# A nanobody against an organic solvent tolerance-like N-terminal domain protein

The surface covered by this nanobody was made mostly of β-strands. One strand offered its backbone for hydrogen bonding, and beside it lay a patch of aliphatic and aromatic side chains bordered by polar and charged ones. It belonged to an organic solvent tolerance-like N-terminal domain-containing protein from Sulfurimonas sp.

Target sequence: MLGSAATRYSNRYTVQNIDYTDNEKEEYIANMKAQHGIYKDNIVTLSGNVAYVRDDGLTFKTQKAVYKKKTSSVVSDVGYVAYLNDSIIKGSYIRYNNKKNRIFSKNVRAKIELQER

Starting nanobody (VHH), 125 residues: DVQLVESGGGLVNPGGSLRLSCAASGRTFSERDMGWFRQAPGKEREFVVAISRGGTINDAVSLEGRFTISRDNAKNTVYLQINSLRPEDTAVYYCASTLRNLGIFGGVEELYQYWGQGTLVTVSS

Predicted complex (target, then binder):
């Protein structure tokens, strides 16, 4: 767990100013930032300007994301904005199950700022 | 140029099942993300399910897991299996395709480049 401050309670662990870089993949380098993180009962909750940025052109921003280690799933249910190439994508809900490689989405719209080439 | 042709629509009884097919032209099918959308009378077109070139599946949350997508790259075809059909599933079903790698955004209609003309599914009431 990477951050500028960390506090341990008897049944949970909190971190401030999270900044984590994953460079294990050949296809891209990913960075995760958030103002706050709570780890409790195999659940990681990130909040406060959560940003997931890949150097291959994906940026995903939300105010809250929940990762459940038991099911290897990530949920954002408070809304998000993503940037994918020239597209701005806004949605209210997305859930990704990493073990099943399966996504559930809702109310997703995009603006394409440039003509496709 | 990409052509998409849906087939398999028709009239079905409630509780029944139906399999739709979407045949795609061209040599780049294995590099395409594919999706199914539907438009009921008087409603806006809505996302149903999508499958990426790598097999990642995106489902619409509002649908109860009754829709299953699969692809056969050897036949340049994507399939939609619809189970436990209900009258509210009555719609024109559209196949869509894109060379964009949509990743987790397979449900974003605006990112699809090519569309079929649709096939009508009617579930009797």
């Amino acid at each position: 767990m990477l951050g500028s401050a960390a506090t341990r309670y008897s049944n949970r662990y909190t971190v401030q100013n999270i900044d984590y870089t994953d460079n294990e993949k050949e296809e891209y380098i990913a960075n995760m930032k958030a103002q706050h993180g709570i780890y409790k009962d195999n659940i990681v909750t990130l909040s406060g300007n959560v940003a997931y940025v890949r150097d291959d052109g994906l940026t995903f921003k939300t105010q809250k994301a929940v990762y459940k280690k038991k099911t290897s799933s990530v949920v954002s249910d408070v809304g998000y904005v993503a940037y994918l190439n020239d597209s701005i994508i806004k949605g209210s809900y997305i859930r990704y199950n990493n073990k099943k490689n399966r996504i559930f989405s809702k109310n997703v719209r995009a603006k394409i700022e440039l003509q496709e080439r | 140029d990409v052509q998409l042709v849906e087939s398999g629509g028709g009239l079905v009884n409630p509780g029944g099942s139906l399999r739709l097919s979407c045949a795609a032209s061209g040599r780049t099918f294995s590099e395409r993300d594919m999706g199914w959308f539907r438009q009921a009378p008087g409603k806006e077109r809505e996302f149903v399910v999508a499958i990426s070139r790598g097999g990642t599946i995106n489902d619409a949350v509002s649908l109860e897991g009754r829709f299953t997508i699969s692809r056969d790259n050897a036949k340049n075809t994507v399939y939609l299996q619809i189970n436990s059909l209900r009258p509210e599933d009555t719609a024109v079903y559209y196949c869509a395709s894109t060379l964009r790698n949509l990743g987790i955004f397979g449900g974003v209609e605006e990112l699809y480049q090519y569309w079929g003309q649709g096939t009508l599914v009617t579930v009797s009431s």

All structures and binding effects described here were predicted by computation, and none was measured. Residues are numbered sequentially along each chain, with no antibody numbering scheme.

In the starting model, binder residues I57 and D59 in CDR2 and V61 in the framework paired backbone to backbone with target N101, I103 and S105. CDR3 laid I104, F105, V108 and L111 across the hydrophobic patch, and its E110 formed a salt bridge with target R109. Each round altered the best design so far and was judged against it.

## CDR3 and the hydrophobic patch

Round 1 made the substitution L102->F in CDR3, and predicted binding was weaker. The leucine had only grazed target L84, and the variant could not be placed on the target with confidence. A rigid ring may have suited the loop less well, but so slight a contact did not explain the loss.

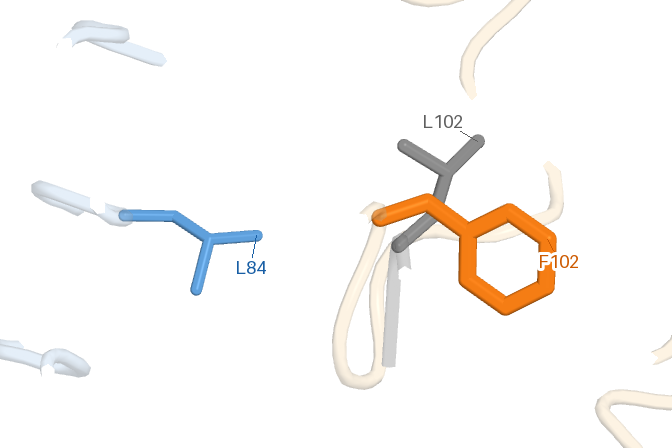
Binder L102->F beside target L84, with the old side chain in gray, the new one in orange and the target in blue. In every panel, a dashed line is a polar contact in that particular model; the discussion ignores those that don't recur across predictions.

Round 2 combined G103->Q with F105->Y, and the pair was predicted to impair binding. Binder G103 had scarcely reached target I103, whereas F105 had rested against target L58, Y80, A82 and I89. No reliable pose emerged. Burying a tyrosine hydroxyl among nonpolar groups can be costly, although this round alone could not separate the two substitutions.

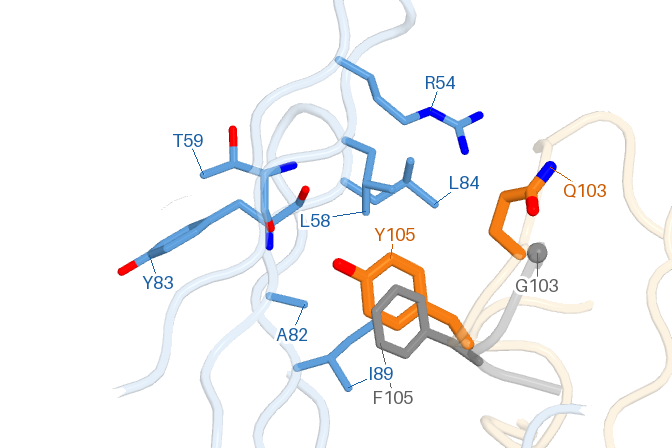
Binder G103->Q and F105->Y with target residues including R54, L58, A82, L84 and I89.

## The CDR2 strand and the CDR3 contacts

In round 3, I57->D in CDR2 reduced predicted binding. The isoleucine had made backbone hydrogen bonds with target N101 and I103 while leaning on target R102, and the variant's placement was uncertain. Aspartate might seem a natural partner for arginine, but it favors strands poorly and offers little to the nonpolar stem of that side chain. Either property could have mattered.

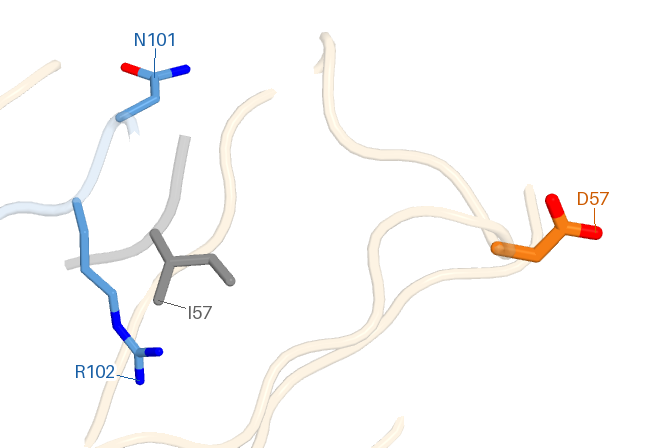
Binder I57->D, overlaid on the earlier pose, with target N101 and R102.

Round 4 tried N101->G in the binder's CDR3, which was predicted to be damaging. The asparagine had made only glancing contact with target L84, and the variant had no dependable pose. The contacts gave no clear cause, though glycine may have made the loop too flexible.

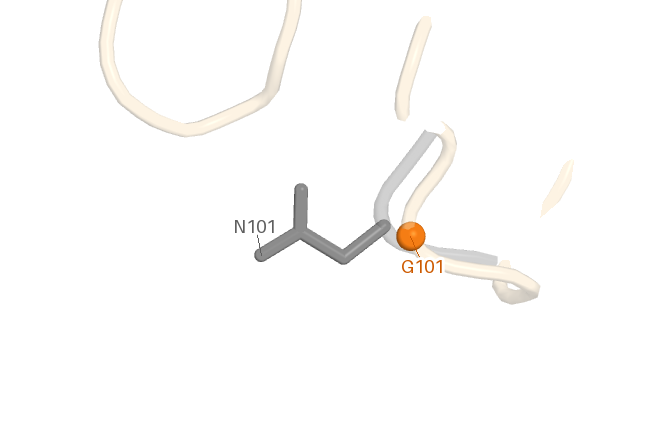
Binder N101->G, with no target residue close enough to be drawn.

With L111->F in round 5, predicted binding was weaker. This CDR3 leucine had sat against target A110 and I112. Phenylalanine kept the position hydrophobic while changing its size and shape, but without a trustworthy model of the complex, the reason it fared worse in this design remained unclear.

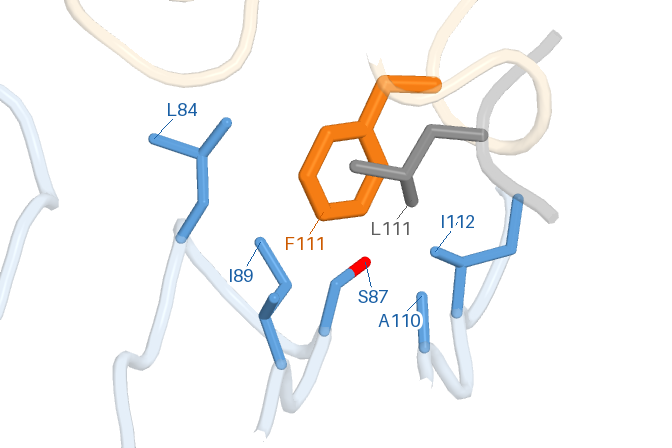
Binder L111->F among target L84, S87, I89, A110 and I112.

Round 6 paired D59->T in CDR2 with I104->T in CDR3, and predicted binding was reduced. Besides its backbone pairing, binder D59 had formed a salt bridge with target R102 and touched target F104. Binder I104 had nestled against target I94 and I103. The new contacts could not be established. One threonine removed a charge and the other shrank a hydrophobic side chain, so either or both could have been responsible.

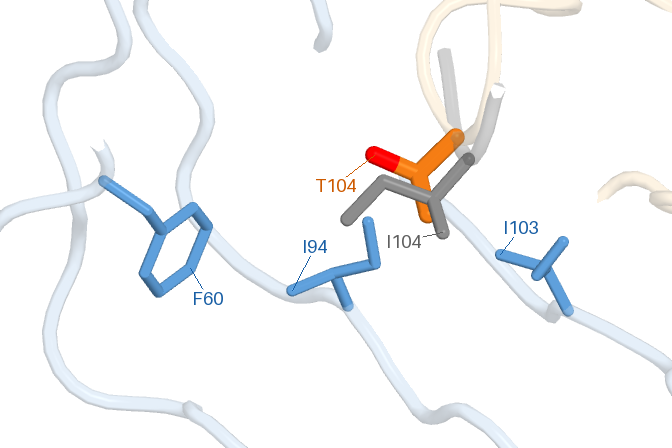
Binder I104->T, overlaid on the earlier pose, with target F60, I94 and I103.

Round 7 brought I57->H and D59->N together in CDR2, a combination predicted to impair binding. Both original residues had engaged target R102, one through packing and the other through charge. The variant found no convincing position. Asparagine resembles aspartate but cannot form a salt bridge, and histidine is more polar than isoleucine, so the hold on that arginine may have suffered from either side.

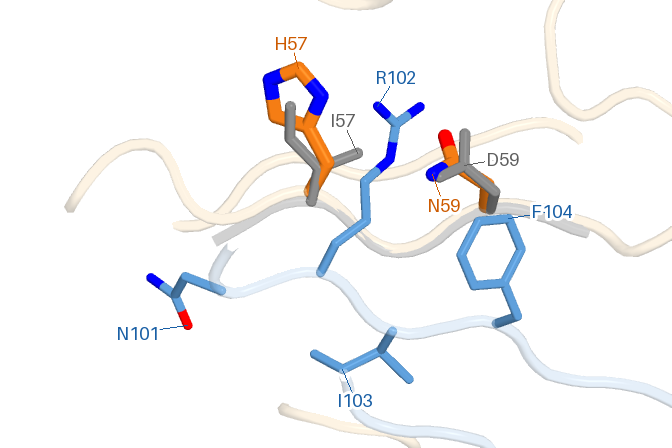
Binder I57->H and D59->N, overlaid on the earlier pose, with target N101, R102, I103 and F104.

In round 8, L111->K was predicted to be damaging. It put a positive charge where the binder's leucine had met target A110 and I112. Where the lysine would settle was uncertain, but neither of those side chains could compensate a charge for lost water, which offered a plausible explanation.

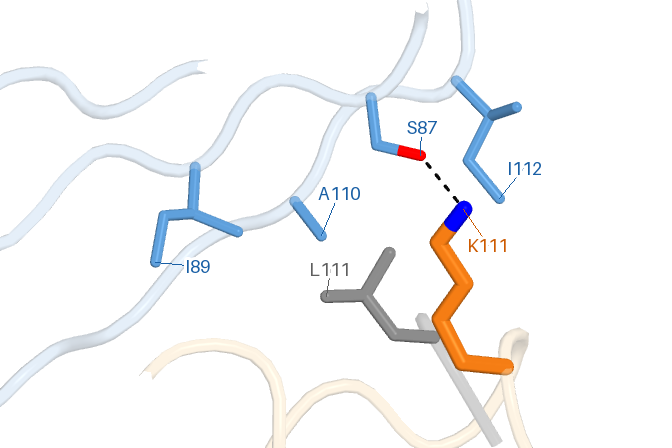
Binder L111->K near target S87, I89, A110 and I112.

Round 9 made F105->N and E110->V in CDR3, and predicted binding was weaker. The first substitution took the aromatic ring out of the hydrophobic patch. The second removed the carboxylate that had paired with target R109, at a residue that had also hydrogen-bonded to the backbone of target A110. With no credible pose and both changed at once, the loss could not be apportioned.

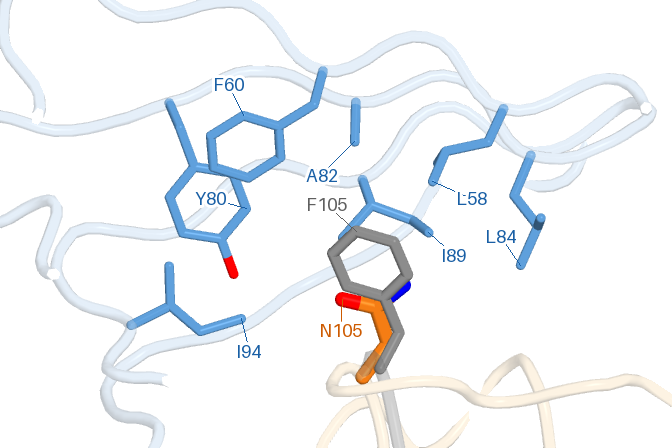
Binder F105->N, overlaid on the earlier pose, with target residues including L58, Y80, A82, I89 and I94.

Round 10 introduced N58->E in CDR2, which reduced predicted binding. The asparagine had lain against target I103 and hydrogen-bonded to target S105. The glutamate's contacts were unresolved, but a charged group may have been a poor neighbor for the nonpolar I103.

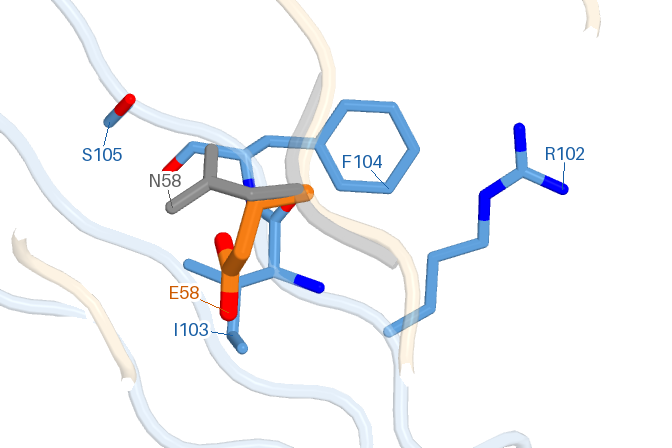
Binder N58->E, overlaid on the earlier pose, with target R102, I103, F104 and S105.

## The center and rim of the hydrophobic patch

In round 11, F105->L was predicted to impair binding. The binder's ring had spanned target L58, Y80, A82 and I89, and the leucine variant could not be positioned reliably. Since leucine is also hydrophobic, this single substitution suggested that the site needed the size or flat shape of phenylalanine as well. The starting nanobody was still the best design so far.

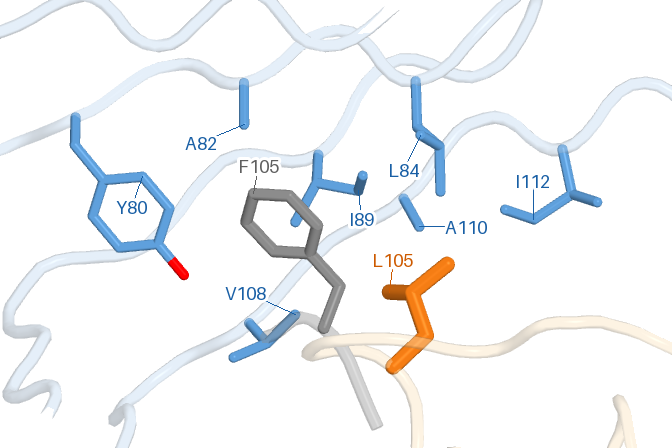
Binder F105->L with target residues including Y80, A82, L84 and I89.

Round 12 tested G103->Q alone, and predicted binding was stronger. Where glycine had just brushed target I103, glutamine hydrogen-bonded to target R54 and lay against target L84. Its chemistry appeared to suit this mixed rim, since it has methylene groups for packing and an amide that can accept a hydrogen bond from arginine. The result also pointed to F105->Y as the harmful part of round 2. Q103 was carried forward.

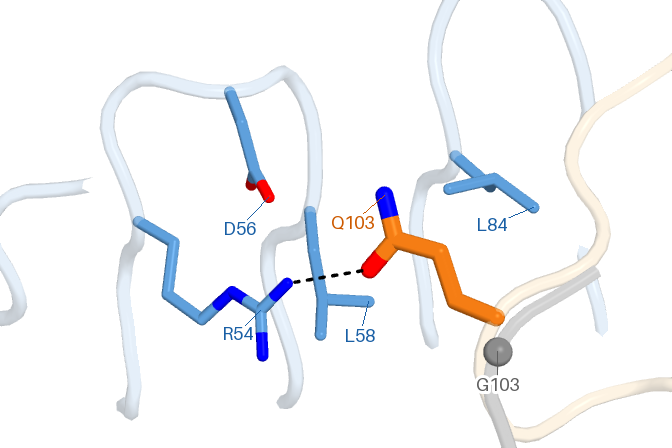
Binder G103->Q with target R54, D56, L58 and L84.

Round 13 repeated L111->F, now alongside Q103, and predicted binding was essentially unchanged. The ring kept the contacts with target A110 and I112 and added target S87 and I89. Binder R100 gained hydrogen bonds to target S87 and the backbone of target L84, while binder F105 lost touch with target Y80. These gains and losses may have offset one another, and L111 stayed. Comparison with round 5 showed that a substitution's predicted effect could depend on the rest of the loop.

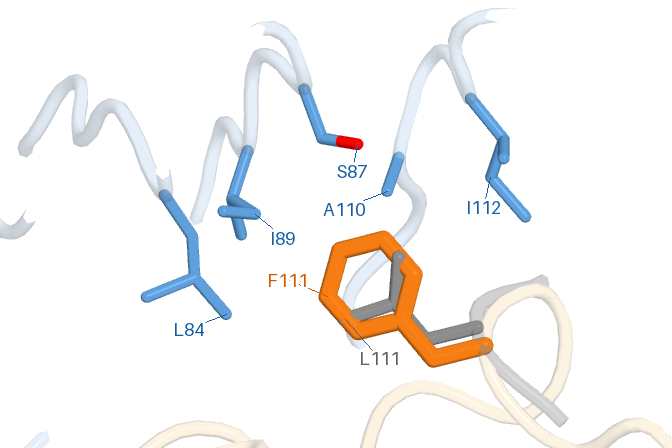
Binder L111->F with target L84, S87, I89, A110 and I112.

## Around target R102 and I103

Round 14 combined N58->Y in CDR2 with I104->L in CDR3, and the pair was predicted to be advantageous. Binder Y58 stayed against target I103 but gave up the hydrogen bond to target S105. Binder L104 also kept target I103 and exchanged target I94 for target L58.

Elsewhere, binder T56 gained contact with target I103, binder F105 with target I94, and binder E110 with target I112, while binder L111 lost target A110. Better nonpolar packing overall may have outweighed the missing hydrogen bond, although neither substitution could be credited alone. Both joined Q103 in the best design so far.

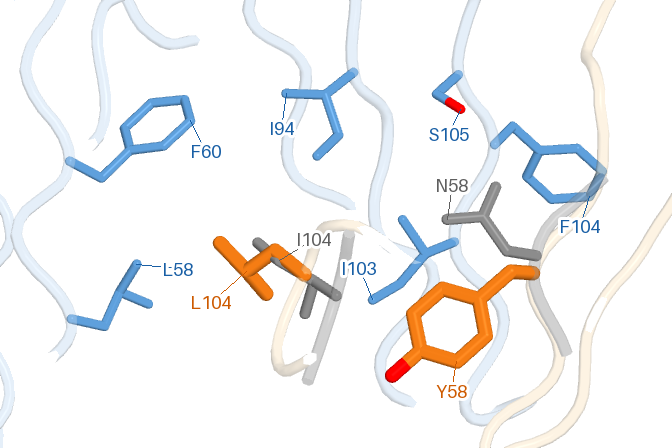
Binder N58->Y and I104->L with target L58, F60, I94, I103, F104 and S105.

In round 15, I57->L improved predicted binding. Like isoleucine, leucine made backbone hydrogen bonds with target N101 and I103 and rested on target R102, so the contacts did not explain the gain. Moving the side-chain branch may have eased the fit while preserving the nonpolar character that aspartate and histidine lacked. L57 was kept.

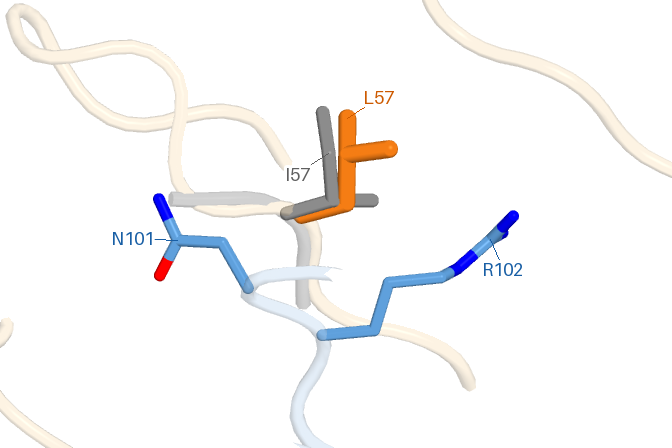
Binder I57->L beside target N101 and R102.

## CDR3 positions in light contact

Round 16 made G107->Y, and predicted binding was far weaker. The binder's glycine had lightly touched target S105 and V108, and no dependable pose was found for the variant. Light contact need not mean spare room: the tyrosine may have collided with the target, or the loop may have needed a backbone shape that glycine adopts most easily. G107 remained.

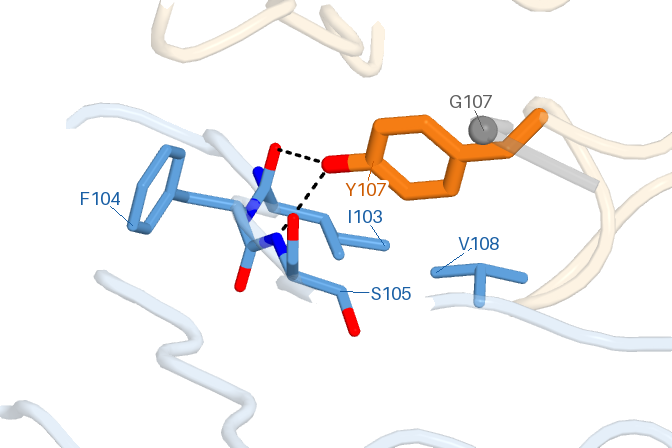
Binder G107->Y with target I103, F104, S105 and V108.

In round 17, N101->S in the binder was predicted to be tolerated, with no clear gain or loss. Serine skimmed target L84 just as asparagine had. Together with round 4, this suggested that a small polar residue sufficed where glycine did not, though the two were tried in different designs. Binder N101 was retained.

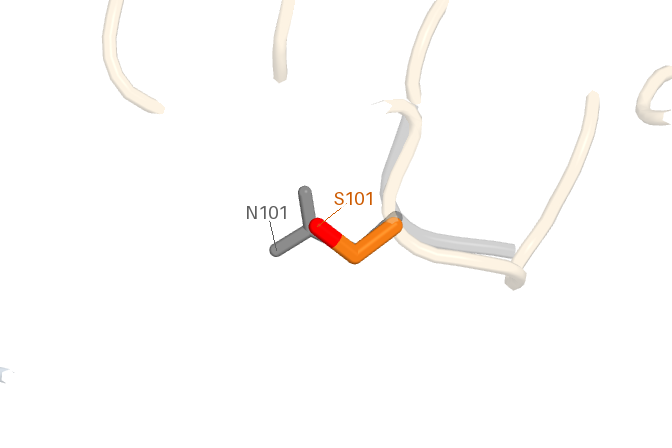
Binder N101->S, with no target residue near enough to be drawn.

## The interface as a whole

The best design overall came from round 15 and carried I57->L, N58->Y, G103->Q and I104->L. Its predicted binding was much stronger than that of the starting nanobody, and its interface was modeled with moderate confidence.

Final sequence: DVQLVESGGGLVNPGGSLRLSCAASGRTFSERDMGWFRQAPGKEREFVVAISRGGTLYDAVSLEGRFTISRDNAKNTVYLQINSLRPEDTAVYYCASTLRNLQLFGGVEELYQYWGQGTLVTVSS

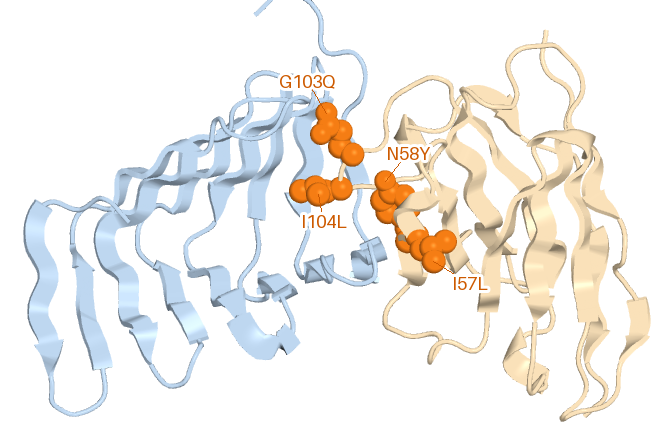
The whole final complex, with the target in pale blue, the binder in pale orange and the side chains that differ from the start as orange spheres.

Along the target's exposed strand, the predictions favored backbone pairing through binder positions 57, 59 and 61, supported by T56. The preferred side chains were leucine at 57 and aspartate at 59, both against target R102, and an uncharged residue at 58 against target I103. The evidence for D59, Y58 and L104 came only from paired substitutions.

Over the hydrophobic patch, the predictions favored phenylalanine at binder position 105, an aliphatic residue at 104, and glutamine at 103 to reach target R54 and L84. Position 111 suited leucine, with phenylalanine tolerated once Q103 was present. Binder E110 ended up against target I112 without its original salt bridge, so the need for its charge remained unsettled.

The changes to avoid, according to the predictions, were acidic residues at binder positions 57 and 58, lysine at 111, phenylalanine at 102, glycine at 101, the tested replacements for F105 and, most of all, a bulky tyrosine in place of G107.